The target is Abnormal cell migration protein 18-like fibronectin type I domain-containing protein, from Ancylostomatidae.

Target sequence: MLFHYLTLVLLLLPYLSAQRDYTSKARCWSSGNGAPARWWNDGETIVRGKYWYECKGSRLEPRGCVTETNRKLNVGATIEAGGYVAKCEIGPDGYLQFRFIACIGEGNRHHRVGETWADAENTYYYKCEQDGPFLKSKPKGCVTHDKRRKIAIGERDDYGDYT

Starting binder: GPLTEAQKKRIFNKRVARLAKEEDPDDQLAYRLIKELQAKGLSWKAISHIIYRKAEAGDPDYKRALRALQDEAVMLALAL

Computed backbone of the complex, before any changes:
């Protein structure tokens, strides 16, 4: 009995050691949380600038964005900022980004870039437009009295009309 | 309410000042691109639109610069 138990344990030791070595190699080398680069354990979270990551499989997996008040937002989260909607997302390149995605119109309704909407009085229509790193929602024309047609305001106002 | 043009200008200028102090290579690239355009006499608004349009056209340096501008624009707008 004792001999068979020792034999079984000796056969398992190389396997357990190999599993531990594989797991220890899953650590991440990164700066973060306001400190110089160090090793991070698997599962630890790291904040780098405006973004936060999880160490997973020796790689920093992007998890989301961080506000100036250190509030963590997950990928896909939206928040209202400066009268617009911003989104924490992974861009087409695989990089985290925190950008304005929608204008806020009447009744706190969200309108994506390129959308138009009428004001509450149906006097003017507005268009949500990109404005460099910002958005703008400026009146672009009149809504007709029957609320079915839009008439452009003179097309020489700001550069939003020509982009 | 929505950001005014004056607020956008202040956010842009504050971001440029922060970029000058960063050691991250992407931030230094963004700073260099902005300073080159400023040296041509372009306004903050013209510069921000050029960066957007070149990033949209696929220029990788301008994509990095746009990310550096727009995420800080959100962050600073949240602080208002």
């Amino acid at each position: 009995m004792l001999f068979h138990y020792l034999t079984l344990v000796l056969l398992l030791l190389p396997y357990l050691s190999a599993q531990r070595d594989y797991t220890s190699k899953a650590r991440c080398w990164s700066s973060g949380n306001g400190a110089p680069a160090r090793w991070w354990n698997d599962g630890e979270t790291i904040v780098r600038g405006k973004y936060w990551y999880e160490c997973k499989g020796s790689r920093l997996e992007p998890r989301g964005c961080v506000t100036e008040t250190n509030r963590k937002l997950n990928v896909g989260a939206t928040i209202e900022a400066g009268g617009y909607v911003a989104k924490c997302e992974i861009g087409p390149d695989g990089y985290l980004q925190f950008r304005f995605i929608a204008c806020i119109g009447e009744g706190n309704r969200h309108h994506r870039v390129g959308e138009t909407w009428a004001d509450a009085e149906n006097t003017y229509y507005y268009k949500c437009e990109q404005d460099g790193p910002f958005l703008k929602s400026k009146p672009k024309g009149c809504v007709t009295h029957d609320k079915r047609r839009k008439i452009a305001i003179g097309e020489r106002d700001d550069y939003g009309d020509y982009t | 309410g929505p950001l005014t043009e004056a607020q956008k200008k202040r956010i842009f200028n504050k971001r440029v000042a922060r970029l000058a102090k960063e050691e991250d290579p992407d931030d230094q690239l963004a700073y260099r691109l902005i300073k080159e355009l400023q040296a041509k006499g372009l306004s903050w608004k013209a510069i921000s639109h050029i960066i957007y349009r070149k990033a949209e056209a696929g220029d990788p340096d301008y994509k990095r610069a746009l990310r550096a501008l727009q995420d800080e624009a959100v962050m600073l707008a949240l602080a208002l």

Every structure and binding outcome here is a computed prediction, with no measurement behind it.

## Design 1

P2E + V74N ranks lower than the starting binder, which remains the parent. In the binder's loop, E2 gains hydrogen bonds to target S137. In helix 4, however, V74 lies against target A86, F98, R99 and F100, and N74 keeps only F98. A polar amide probably suits this largely hydrophobic patch poorly, though the two swaps cannot be separated.

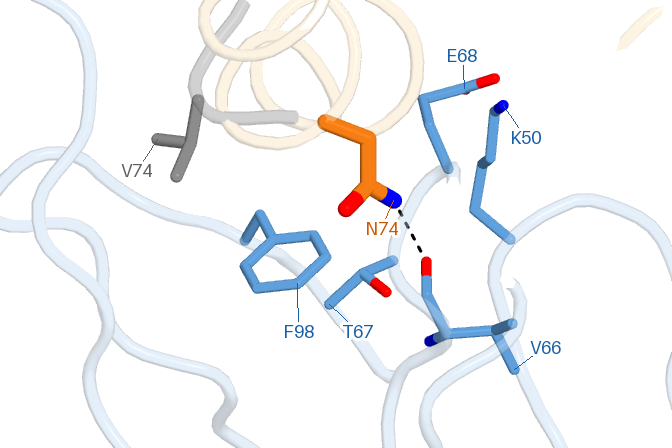
V74N near target K50, E68 and F98, with the old binder laid onto the new pose (old side chain gray, new orange, target blue). These views use one predicted model apiece and draw its polar contacts as dashes; a bond that most other predictions lack is treated as absent in the text.

## Design 2

With E56R + A73M, predicted binding is improved. Binder position 56, in helix 3, has no lasting target contact either way. In helix 4, A73 touches only target F134, while M73 also reaches P133. A longer nonpolar side chain plausibly covers these rings better, but the charge reversal may contribute too. This design becomes the parent.

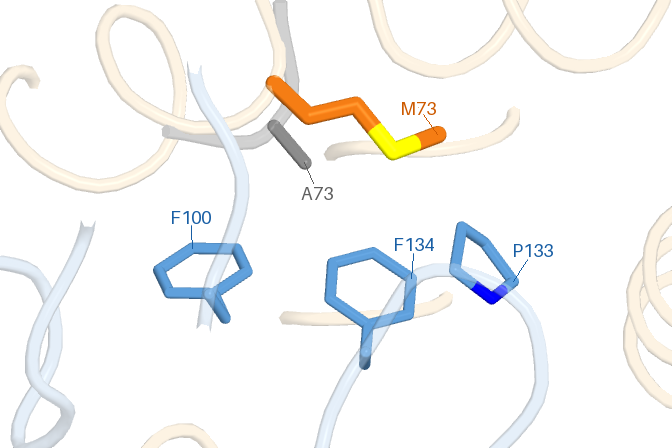
A73M beside target F100, P133 and F134.

## Design 3

L66F + L69F reduces predicted binding. The parent's two helix 4 leucines make little contact, whereas both phenylalanines meet target P133. Binder P2 meanwhile loses target Y84. Aromatic rings often stack well on proline, so the new contacts do not explain the drop.

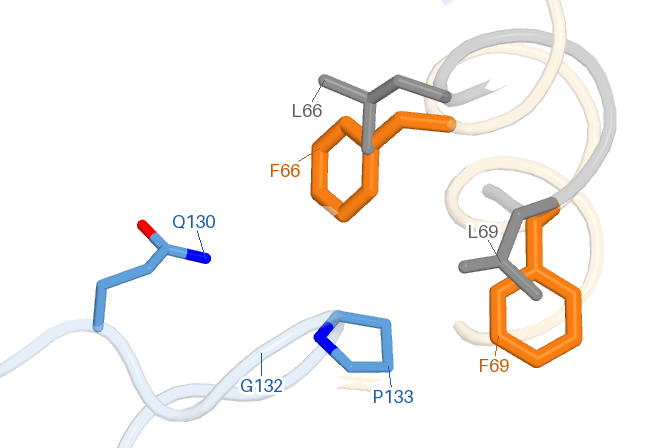
L66F + L69F near target Q130, G132 and P133.

## Design 4

R15A + L66F + L69F ranks about level with the parent, which is retained. The phenylalanines again meet target P133, with F66 also reaching G132. Binder position 15, in helix 1, has no stable contact before or after, yet R15A is the only difference from design 3 and appears to offset its loss. Removing a positive charge may favor the new salt bridge from binder D27 to target K50.

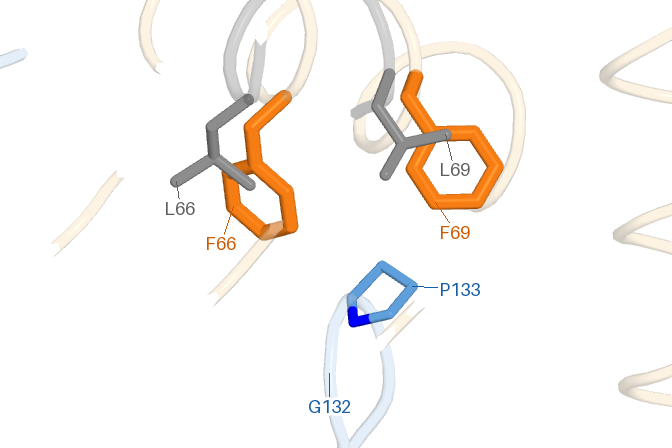
L66F + L69F with target G132 and P133.

## Design 5

Predicted binding is greatly reduced by K8N + V74L. No reliable bound arrangement emerges. The parent's K8, in helix 1, forms a salt bridge with target D131, rests on F134 and hydrogen-bonds to the L135 backbone. Asparagine lacks that charge and reach, while leucine may fit poorly in the space binder V74 occupies. Either could be responsible.

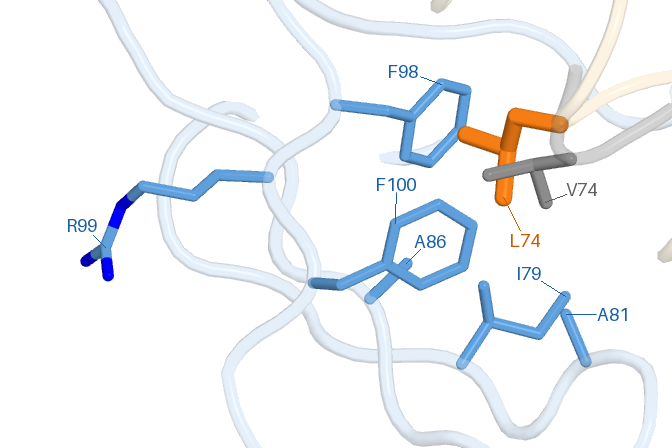
V74L among target A86, F98, R99 and F100.

## Design 6

A46V + Q70K ranks far lower. The binder's placement becomes uncertain, so only the old contacts offer clues. Binder A46, in helix 3, has no persistent target contact, and Q70, in helix 4, touches target P133. Lysine might be repelled by nearby target R99, or the branched valine might disturb its helix.

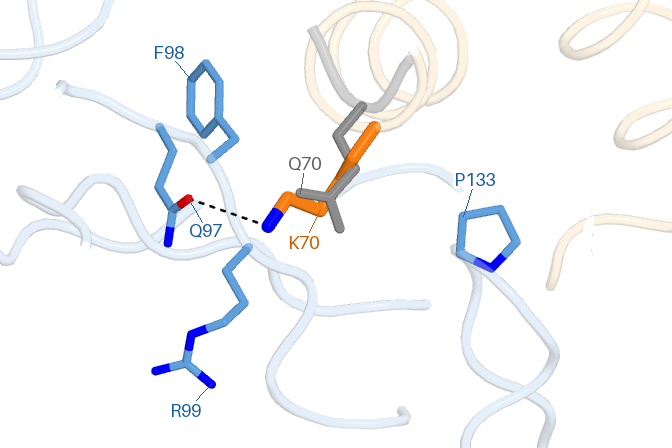
Q70K near target Q97, R99 and P133.

## Design 7

For P2F + G41Y, predicted binding is reduced. Binder F2 extends proline's contact with target Y84 to G83, I104 and S137, while loop position 41 stays off the interface. The added contacts do not account for the result. Replacing proline and glycine could alter the binder's loop shapes.

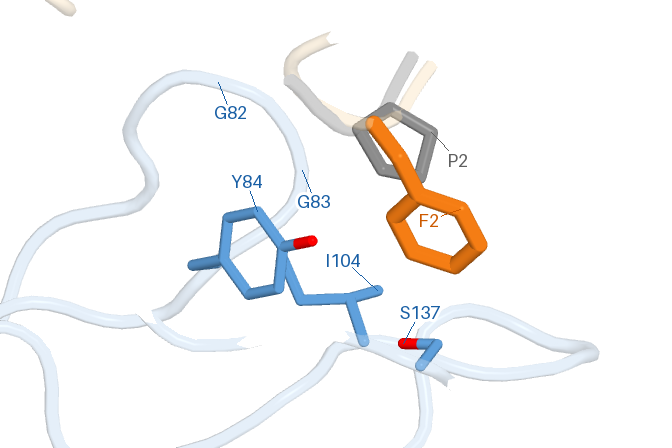
P2F against target G83, Y84, I104 and S137.

## Design 8

L3M + V74I sharply reduces predicted binding. The model finds no convincing complex. In the parent, loop residue L3 nestles against target G82, Y84 and F134 and makes a backbone hydrogen bond with G82. Both swaps preserve hydrophobicity, suggesting that shape matters at one or both sites.

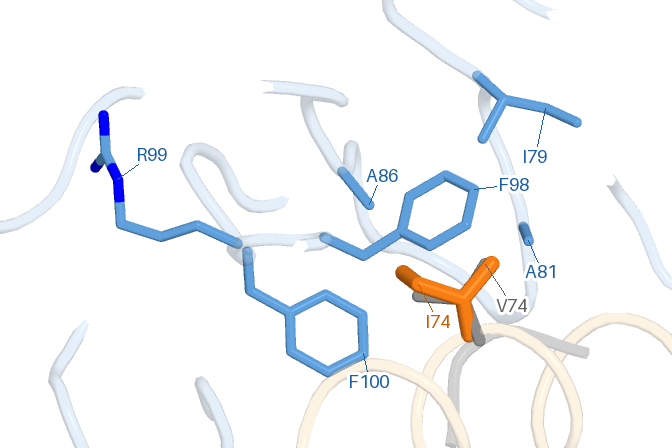
V74I near target A81, A86, F98 and F100.

## Design 9

P2E + K8G + A79S ranks far below the parent. None of the new residues holds a steady contact, so the binder loses P2's contact with target Y84, K8's links to D131, F134 and L135, and A79's faint touch on E68. Binder L3 also leaves target G82 and F134. Glycine removes the charge and tends to weaken helices, which may help release this end of the binder.

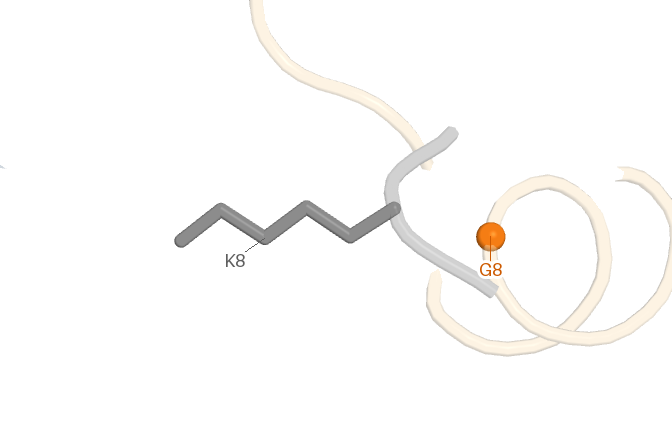
K8G, with the old binder laid onto the new pose and no target residue close enough to draw.

## Design 10

With K40M + W44A, predicted binding is greatly reduced. No dependable pose remains, although binder K40, in helix 2, has no regular target contact and W44, in helix 3, only grazes target F134. Such sparse contacts explain little. The large tryptophan may instead support the binder's own fold.

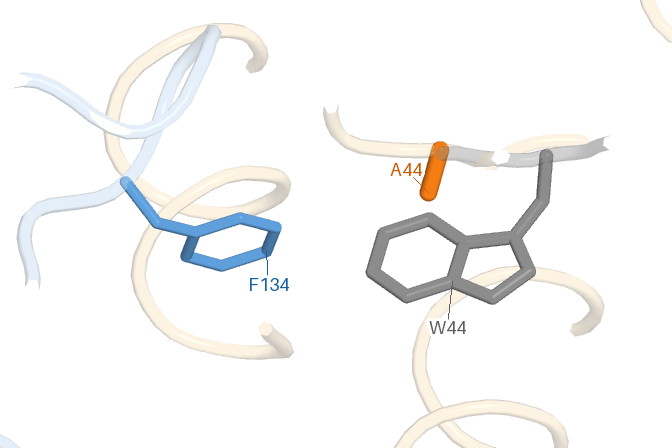
W44A near target F134, with the variant laid onto the parent's pose.

## Design 11

H49N + V74I ranks lower. In helix 3, binder N49 keeps histidine's hydrogen bond to the target G132 backbone but loses the bond to D131 and the packing on both residues. Binder I74 retains all of valine's partners, so isoleucine can fit here. That casts suspicion on H49N, and on L3M in design 8, without isolating either.

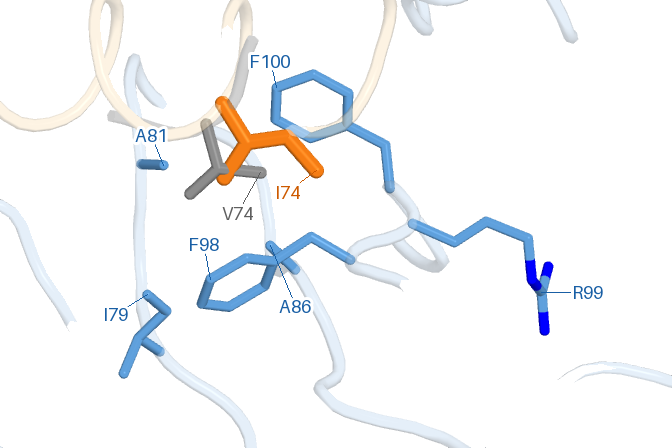
V74I against target A86, F98, R99 and F100.

## Design 12

Y52E + V74N brings a large reduction in predicted binding. In helix 3, binder E52 keeps tyrosine's contacts with target Q130 and G132 and adds a hydrogen bond to the G132 backbone. It also brings negative charge near target D131, whose salt bridge with binder K45 disappears. Binder N74 keeps its partners except target R99, but burying its amide is probably costly.

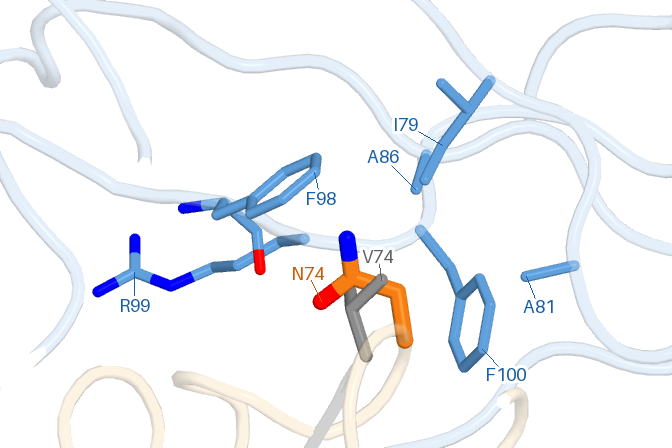
V74N among target A86, F98, R99 and F100.

## Design 13

I11M + L66F improves predicted binding. Binder M11, in helix 1, touches target F134 as isoleucine did. F66 covers target G132 and P133, where leucine had no lasting contact, and binder L69 settles onto P133. Given designs 3 and 4, one added ring may suit this loop better than two, though M11 could supply the gain. This is the new parent.

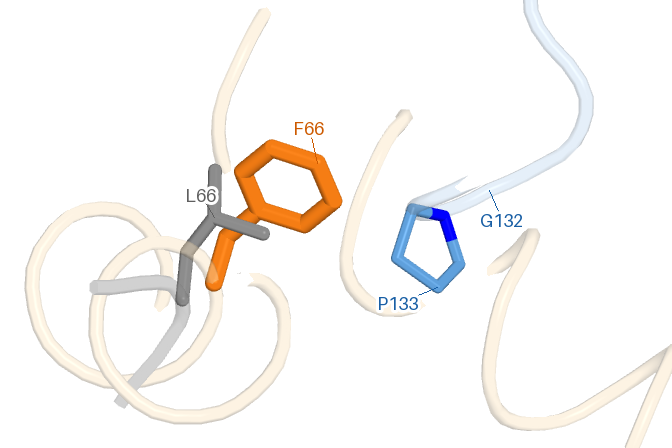
L66F over target G132 and P133.

## Design 14

R15A + A30L + D71Y ranks higher and becomes the parent. Binder positions 15 and 30, in helices 1 and 2, make no steady target contact before or after. In helix 4, Y71 gives up aspartate's salt bridge with target K50 and hydrogen bond to Y51. Its ring instead lies against target K50 and F98, and it hydrogen-bonds to the V66 backbone.

Salt bridges form from binder D27 to target K50, as in design 4, and from binder R18 to target E68. Both aromatic packing and rearranged charges may contribute.

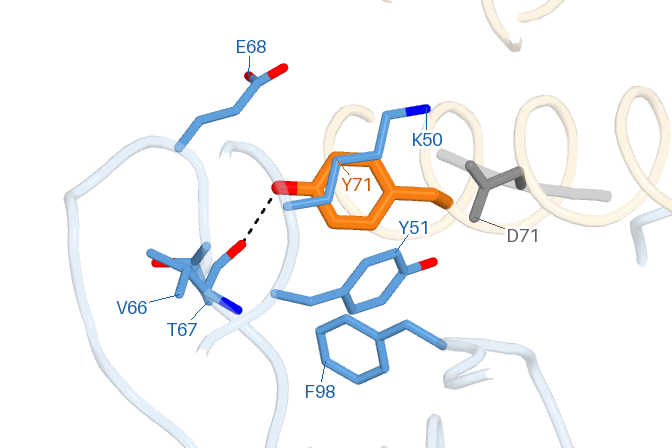
D71Y near target K50, Y51, V66 and F98.

## Design 15

G1Q + K45N leaves predicted binding essentially unchanged, and the parent stays. The binder's first residue only brushes target G82 and G83 in either form. In helix 3, N45 loses lysine's salt bridge with target D131. That bridge seems dispensable, perhaps because binder K8 and H49 also engage D131.

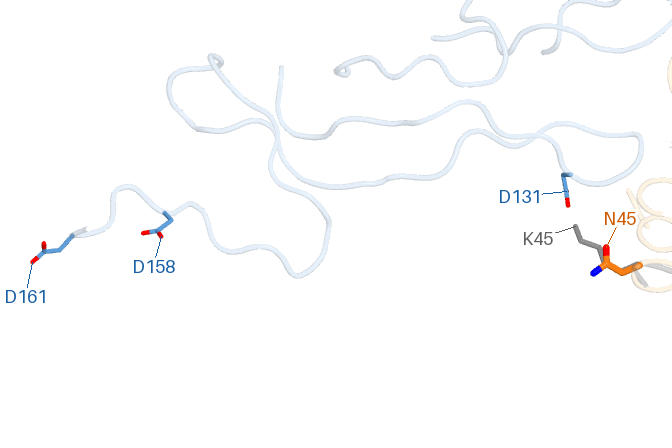
K45N near target D131, D158 and D161.

## What the predictions favor

Design 14 is the overall best, carrying I11M + R15A + A30L + E56R + L66F + D71Y + A73M. It ranks far above the start, with a confidently predicted interface.

Final binder: GPLTEAQKKRMFNKAVARLAKEEDPDDQLLYRLIKELQAKGLSWKAISHIIYRKARAGDPDYKRAFRALQYEMVMLALAL

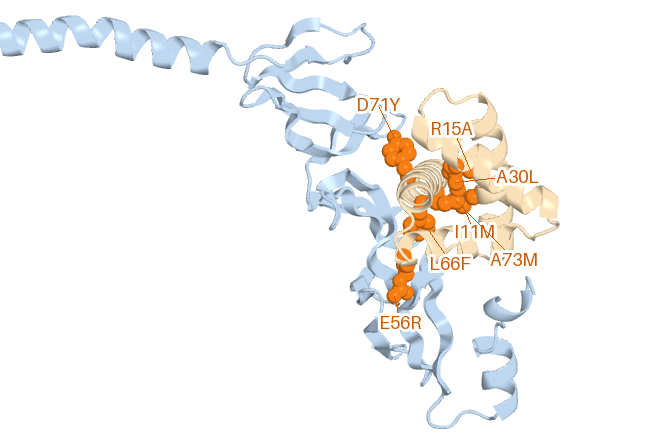
The final complex, with the target pale blue, the binder pale orange and side chains that differ from the start as orange spheres.

The predictions favor nonpolar cover on two target surfaces. Around target A81, A86, F98 and F100, binder helix 4 supplies a compact valine at 74, flanked by M75, A77 and L78, with aromatic Y71 beside target K50 and F98. Target G132, P133 and F134 take hydrophobic or aromatic side chains at binder positions 3, 11, 52, 66, 69 and 73.

Around these patches, the favored designs pair target D131 with binder K8 and H49, and target K50 and E68 with binder D27 and R18, respectively.

Swaps to avoid, with the caveat that each was tested alongside others, include replacing binder P2, L3, K8, W44, H49 or V74, placing an acid at 52 or lysine at 70, and putting phenylalanine at both 66 and 69. Extra contacts alone do not ensure better predicted binding.